# A nanobody against a response regulator receiver domain

A phenylalanine sits on a strand in the middle of this site, with an acidic helix on one side and a helix of mostly small or aliphatic residues on the other. The target is a response regulator receiver domain-containing protein, and the binder is a 125-residue nanobody. Every structure and binding effect described here was predicted by computation, not measured.

Target: MRCLLIDDSPRYLRAARALLEREGVAVVGMAQTGEEALARVAELRPDVTLVDINLSGESGFDLARRLTSGQHHDGRPQVILISSHSADDFEDLIESSPAAGFLDKSNLSAAAIASLVGAD

Starting nanobody: EVQLVESGGGLVQPGGSLRLSCAASGFTSFNKAFAWFRQAPGKEREGVSGIRVNNGNTYYADSVKGRFTISSDNAKNTVYLQMNSLRPEDTAVYYCARQRINLYGVLDPSNYDYWGKGTLVTVSS

Predicted complex (target, then binder):
């Protein structure tokens, strides 16, 4: 499984990559902005993209909509929203999001990603 | 109006079978996690089985593995629980539930926002 990480924290990106790679997930790239994320998805064609809801200058909900609206090929790219807040904090935004799932950053793992996108 | 409607409960002898249905209506997407929970008198609600409709992954409590099977019919927006080899300890009210968005922890009732009213299953001689 090939994963792209989107977060505006370089420290979080490094920690999340180390955790996921230790658990057998290929982290093929990282991005800190929505513009960079769009370019990286087009270039790398990841199986799943993890998007932090709180990005500098852009909502992760808006980025998830952009990533899913222009990325439909035979295999649809999957977006998982991540946050240090629970899903309950986002109510209607969560309900209307086209993301495949939501993860609290404290629950990040290869197993959690596979559960949400259907890779065992 | 969103709604989950359970059916198929009843009285059955030990070793018997029942099939529960959960019809979902009014949701913008059927492609979310659904689960069956059960609550016996005097006990806490517990996860029985779950399914992520979007990818087909299934989950079972240890106490029901090999006896119960969860499935979905996407054309009918319906989730099923086939219960075989029923035991008296399976007696409970069974609830269908749906997550608002797919979350990790399919058998955790705190991850569910939408609940049916329940259907009673009684396993007795």
């Amino acid at each position: 499984m090939r994963c792209l990480l989107i977060d505006d924290s370089p420290r979080y990106l490094r920690a999340a990559r180390a955790l996921l790679e230790r658990e057998g997930v290929a982290v093929v790239g990282m991005a800190q902005t929505g513009e960079e994320a769009l370019a990286r998805v087009a270039e790398l064609r990841p199986d799943v993209t993890l998007v932090d809801i709180n990005l500098s200058g852009e909502s992760g909900f808006d980025l998830a909509r952009r990533l899913t609206s222009g990325q439909h090929h035979d295999g649809r790219p999957q977006v998982i929203l991540i946050s240090s807040h629970s899903a309950d904090d986002f109510e209607d935004l969560i309900e209307s999001s086209p993301a495949a799932g939501f993860l609290d950053k404290s629950n990040l793992s290869a197993a959690a990603i596979a559960s949400l996108v259907g890779a065992d | 109006e969103v709604q989950l409607v359970e059916s198929g409960g009843g009285l059955v002898q030990p070793g018997g079978s029942l099939r529960l249905s959960c019809a979902a209506s009014g949701f913008t997407s059927f492609n979310k996690a659904f689960a069956w929970f059960r609550q016996a008198p005097g006990k806490e609600r517990e996860g029985v089985s779950g399914i992520r409709v979007n990818n087909g992954n299934t989950y079972y409590a240890d106490s029901v593995k090999g006896r119960f099977t969860i499935s979905s019919d996407n054309a009918k927006n319906t989730v099923y629980l086939q219960m075989n080899s029923l035991r008296p300890e399976d007696t409970a009210v069974y609830y269908c539930a749906r997550q608002r968005i797919n979350l990790y922890g399919v058998l955790d009732p705190s991850n569910y926002d939408y609940w049916g009213k329940g259907t009673l299953v009684t396993v007795s001689s």

Numbering runs sequentially along each chain, not by an antibody scheme. All edits were made in the binder, each on the running best.

## Y59->H

Y59->H appeared to have no effect on predicted binding. In the binder's CDR2, Y59 had hydrogen-bonded to target S115. Histidine only grazed that serine, while binder N57 gained a bond to its backbone, perhaps compensating. The edit was not kept.

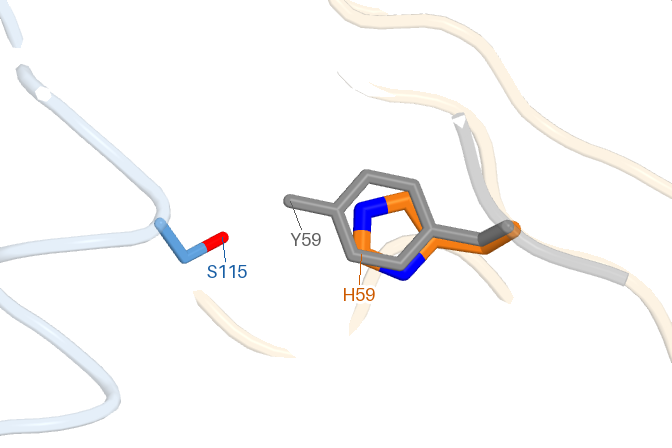
Y59->H beside target S115, with the old side chain gray, the new one orange and target residues blue. Dashes in these pictures mark polar contacts in a single prediction; the text counts only contacts that most of the models share.

## Y59->F

Taken alone, Y59->F was predicted to bind about as tightly as the running best. Removing the hydroxyl removed the bond to target S115, and binder N55 lost its contacts with target S115 and G118. The tyrosine's bond seemed dispensable here, though Y59 stayed.

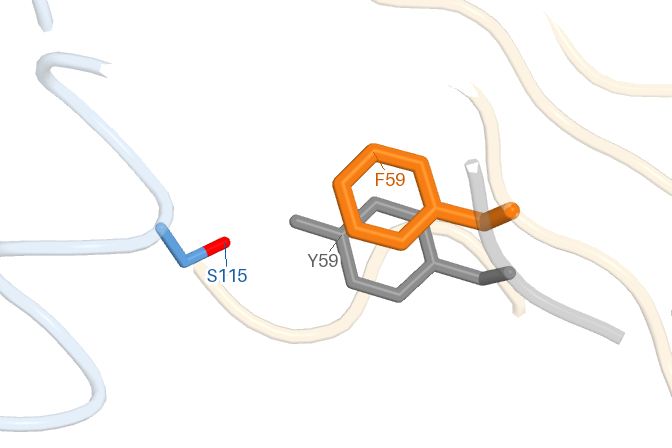
Y59->F beside target S115.

## N102->V

With N102->V, binding was likely to be far poorer. In CDR3, binder N102 had hydrogen-bonded to the backbone of target A100 and paired backbone to backbone with target F102, the central phenylalanine. Valine has no polar side chain, and the variant could not be placed reliably.

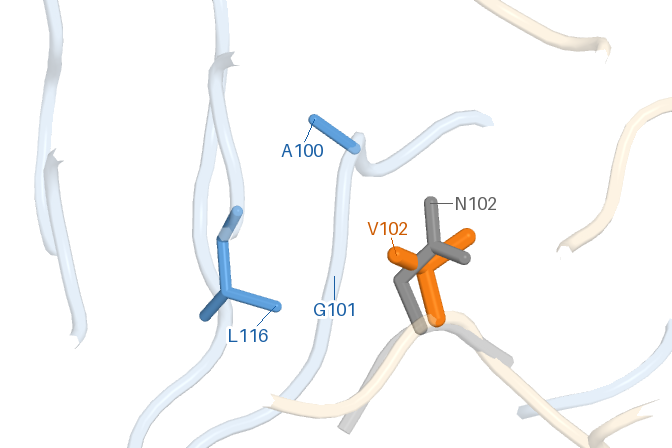
N102->V near target A100, G101 and L116.

## N102->L

N102->L also appeared to impair modelled binding severely, again leaving the pose uncertain. Leucine is close to asparagine in shape, so the two results suggested that the amide's hydrogen bonding mattered more than filling space. N102 stayed.

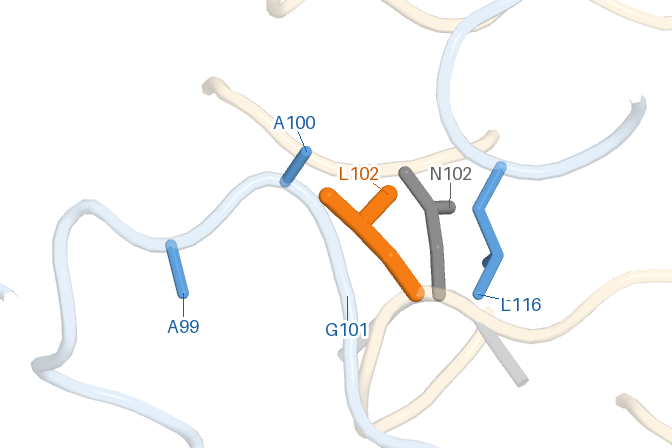
N102->L near target A99, A100, G101 and L116.

## I101->W

The I101->W variant was predicted to bind less tightly than the running best. The isoleucine in CDR3 had rested against target I94, G101 and F102. Tryptophan may have been too bulky for that hydrophobic patch, though no dependable pose emerged to show it. It was dropped.

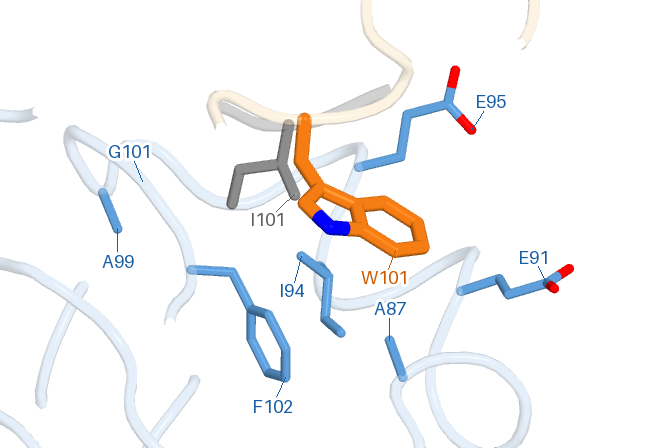
I101->W among target A87, E91, I94, E95 and F102.

## Y114->N

With Y114->N, binding was likely to be comparable. The CDR3 tyrosine's hydrogen bond to target E95 disappeared, as did binder R100's packing against target I94 and E95, while binder T28 gained a bond to the E95 backbone. Y114 looked peripheral, but the running best was unchanged.

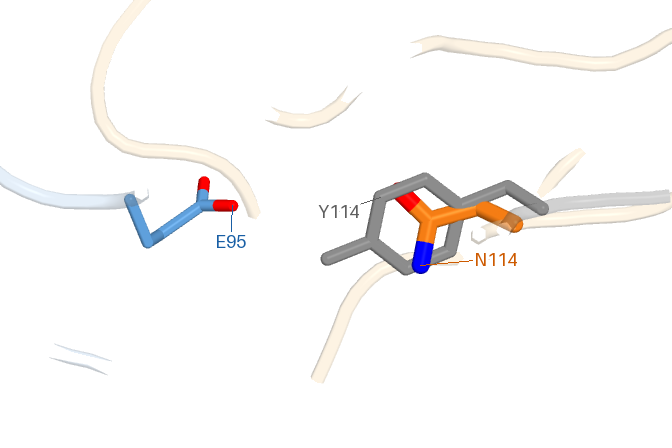
Y114->N beside target E95.

## R52->N

R52->N appeared to improve predicted binding and became the running best. The CDR2 arginine had bonded to both the side chain and backbone of target S115, and had packed against S115 and L116. Asparagine hardly reached either residue, so the contacts did not explain the gain.

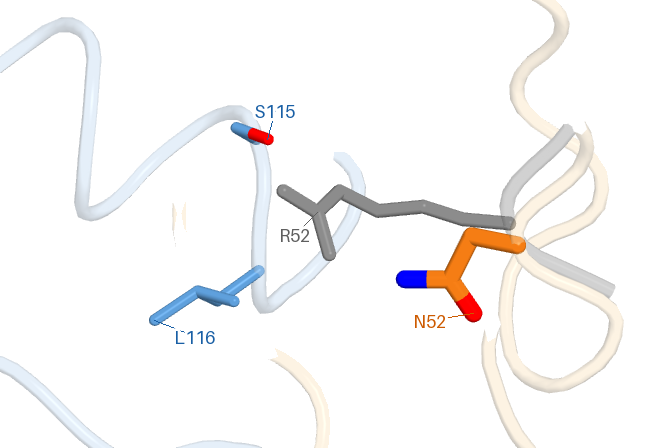
R52->N beside target S115 and L116.

## N55->W + I101->F + L103->R

Together, N55->W + I101->F + L103->R were predicted to tighten binding, and all three were carried forward.

In CDR2, N55 had bonded to the backbone of target S115 and L116 and lain against G118. Tryptophan kept the L116 bond and spread over target Q78, V117 and G118. In CDR3, the new phenylalanine retained target I94 and F102, gave up G101, and reached A87, E91 and E95. Binder L103 had packed against target F102, whereas arginine only brushed the surface.

Elsewhere, binder N57 settled against target G118, and binder Y59 packed against and bonded to target D120. Binder R100 left target I94, binder Y114 lost its bond to target E95, and binder D113 moved away from the like charge of target D88. The broader aromatic packing was a plausible benefit, but this variant could not credit any single edit.

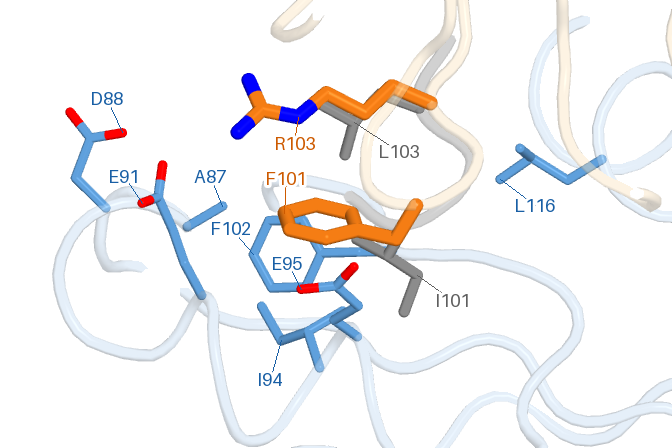
I101->F and L103->R near target A87, E91, I94, E95, F102 and L116.

## W55->M + R100->Y + N102->F

With W55->M + R100->Y + N102->F, binding was likely to be far poorer, and no reliable pose was found. The edits removed the tryptophan's broad face, the arginine's salt bridges to target E91, D92 and E95, and the asparagine's amide. Losing N102 had been costly before, but the blame could not be divided here. None was kept.

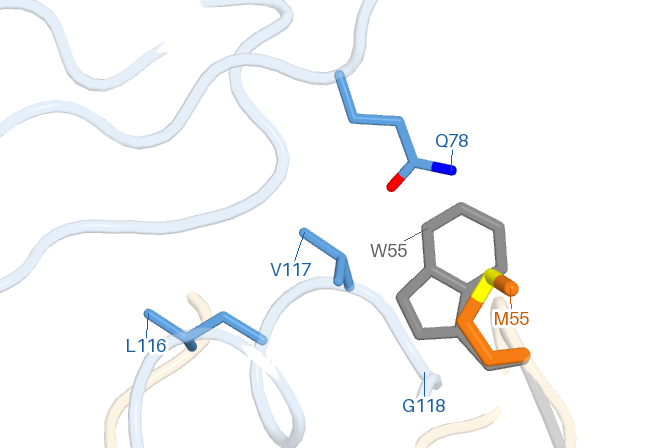
W55->M near target Q78, L116, V117 and G118, with the variant laid onto the earlier design's pose.

## Y104->R

Y104->R appeared to impair predicted binding severely and was discarded. The CDR3 tyrosine had lain against target A111, A112 and S115, small helical residues that suit a flat ring. A flexible, charged side chain was probably a poor match, although the pose was too uncertain to inspect.

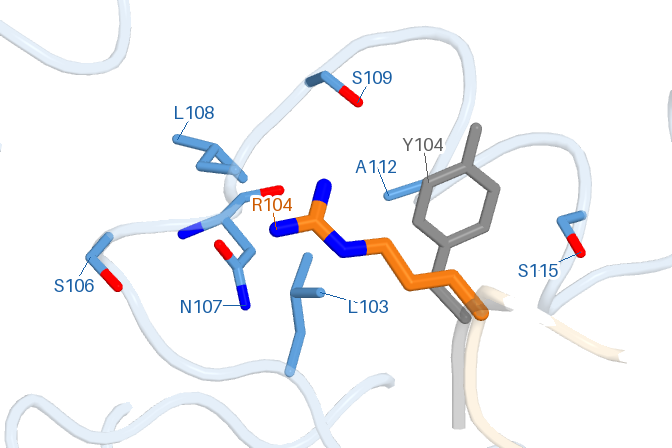
Y104->R near target L103, A112 and S115, with the variant laid onto the earlier design's pose.

## R100->N

Taken alone, R100->N was predicted to bind far less tightly than the running best. The CDR3 arginine had packed against target E91 and E95 and formed salt bridges with both and with D92. Asparagine kept only the packing against E95. This acidic cluster seemed to need a long, positive partner, and R100 stayed.

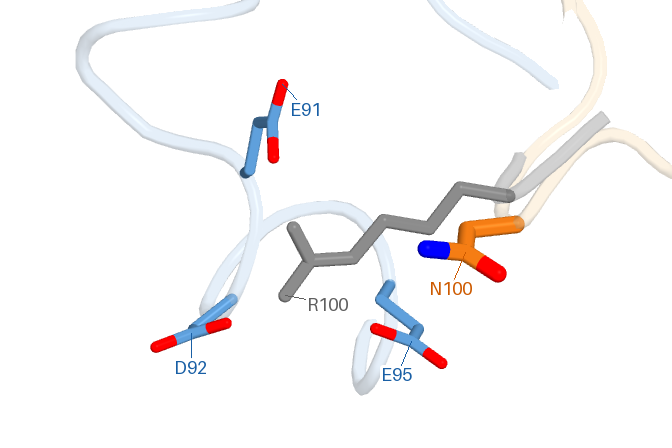
R100->N facing target E91, D92 and E95.

## Y104->V

With Y104->V, binding was likely to be far poorer. Valine touched target A112 and L116 but lost A111 and S115, and binder N57 lost a hydrogen bond to target D120. A small hydrophobic group apparently could not cover the helix as the ring had.

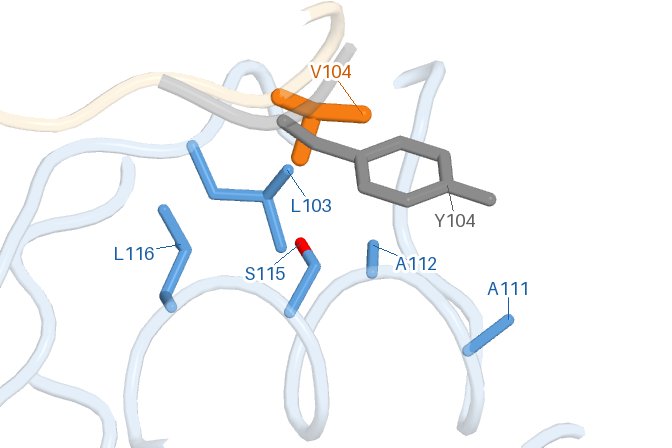
Y104->V near target A111, A112, S115 and L116.

## Y104->F

Y104->F appeared to impair modelled binding too, though less than arginine or valine had. Phenylalanine kept target A112 and S115 but lost A111. The series suggested that the ring did much of the work, with the hydroxyl adding reach rather than an identifiable hydrogen bond. Y104 stayed.

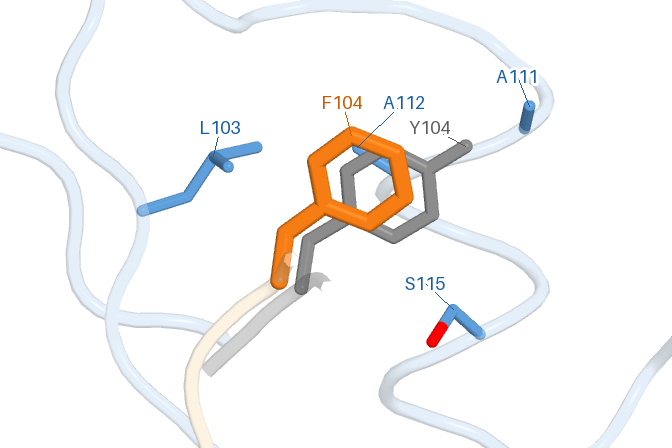
Y104->F near target A111, A112 and S115.

## W55->L

The W55->L variant was predicted to bind less tightly than the running best. Leucine packed against target L116, V117 and G118, but lost Q78 and the bond to the L116 backbone. Binder N57 and Y59 also lost their bonds to target D120, and N57 came off target G118. Tryptophan, which was retained, probably helped seat the neighboring CDR2 residues as well.

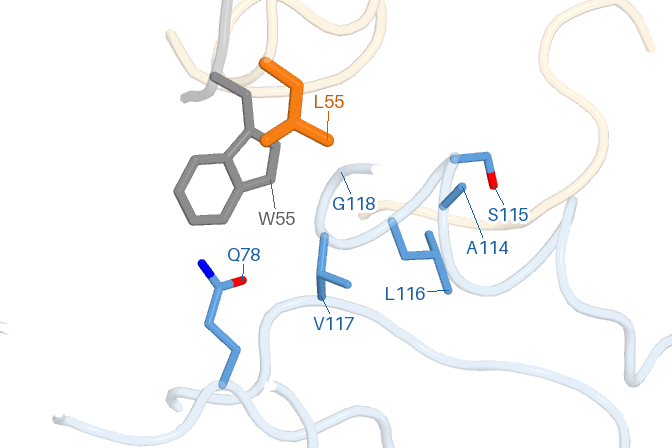
W55->L near target Q78, L116, V117 and G118.

## D113->H

With D113->H, binding was likely to be comparable. The CDR3 aspartate had sat near target E91, a potentially repulsive pairing. Histidine removed that pairing but made no stable contact of its own. The repulsion seemed to cost little, and D113 stayed.

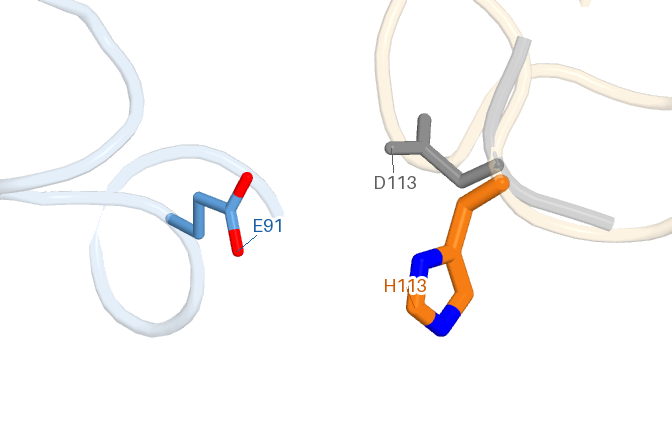
D113->H near target E91.

## N52->R + W55->N + Q99->A

N52->R + W55->N + Q99->A appeared to impair predicted binding and was set aside. Arginine restored both hydrogen bonds to target S115, but asparagine at 55 only skimmed target L116, V117 and G118. Binder N57 traded its bond to target D120 for one to the G118 backbone. Binder position 99 made no lasting contact either way. Losing tryptophan was the likeliest cause, given the leucine result, but was not isolated.

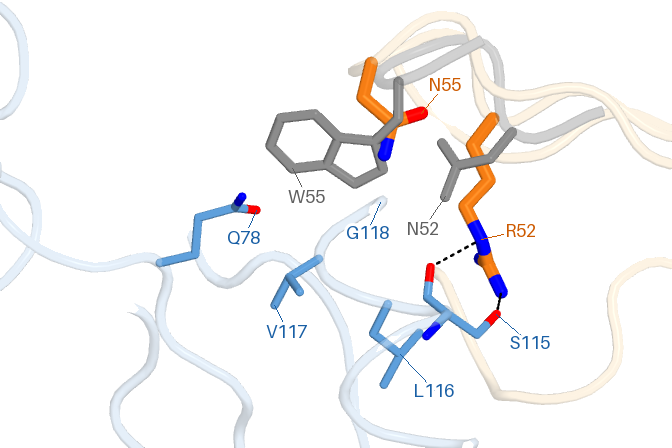
W55->N and N52->R near target Q78, S115, L116, V117 and G118.

## F101->V

Taken alone, F101->V was predicted to bind far less tightly than the running best. Valine touched target I94, G101 and F102, as isoleucine had, but lost A87, E91 and E95. Binder R100 also lost its salt bridges to target E91 and D92, and binder Y114's regained bond to target E95 evidently did not compensate. Phenylalanine was retained, and seemed both to fill the patch and to position the adjacent arginine.

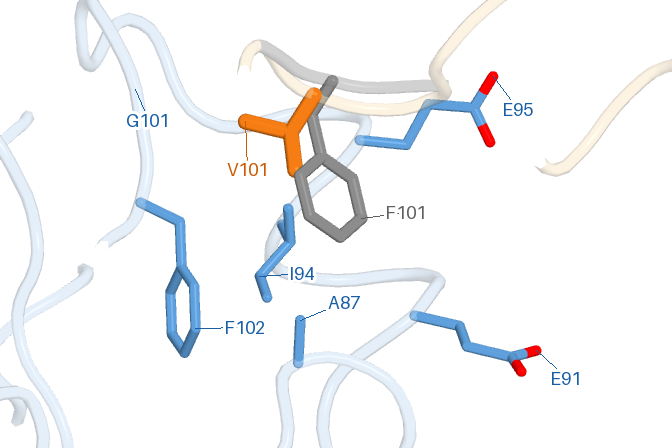
F101->V among target A87, E91, I94, E95, G101 and F102.

## N52->R

With N52->R alone, binding was likely to be better, and the edit was kept. Where asparagine had hardly reached, arginine bonded to the side chain and backbone of target S115 and packed against S115 and L116. Binder N57 gained a bond to the backbone of target D120. The opposite edit had helped earlier, so the preference at 52 probably depended on its surroundings, perhaps on binder W55.

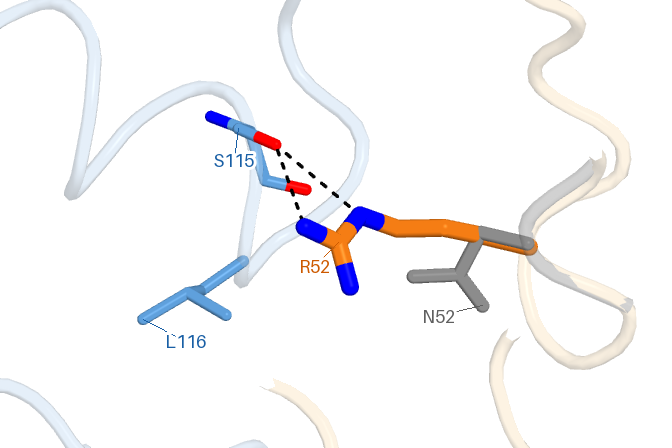
N52->R beside target S115 and L116.

## What the predictions favor

That variant was the best overall, with a confidently modelled interface and far better predicted binding than the start. Its net edits were N55->W + I101->F + L103->R.

Final nanobody: EVQLVESGGGLVQPGGSLRLSCAASGFTSFNKAFAWFRQAPGKEREGVSGIRVNWGNTYYADSVKGRFTISSDNAKNTVYLQMNSLRPEDTAVYYCARQRFNRYGVLDPSNYDYWGKGTLVTVSS

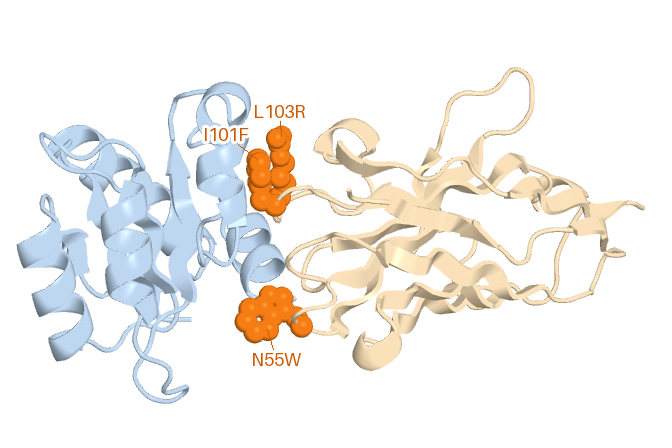
The final complex, with the target pale blue, the binder pale orange and side chains that differ from the start as orange spheres.

In CDR3, the predictions favored a long, positive side chain, R100, against target E91, D92 and E95, and a single aromatic ring, F101, over target I94 and F102. They also favored the amide of binder N102 at the target's A100 backbone and the ring of binder Y104 across target A111, A112 and S115.

In CDR2, they favored the broad W55 over target Q78, V117 and G118 and, in that setting, R52 at target S115. Binder positions 59, 113 and 114 tolerated the edits tried, though 59 was tested only before it engaged target D120. Binder R103 was never tested alone.

The changes to avoid were a short, neutral residue at binder position 100, valine or tryptophan at 101, a hydrophobic residue at 102, and smaller side chains at 55 or 104.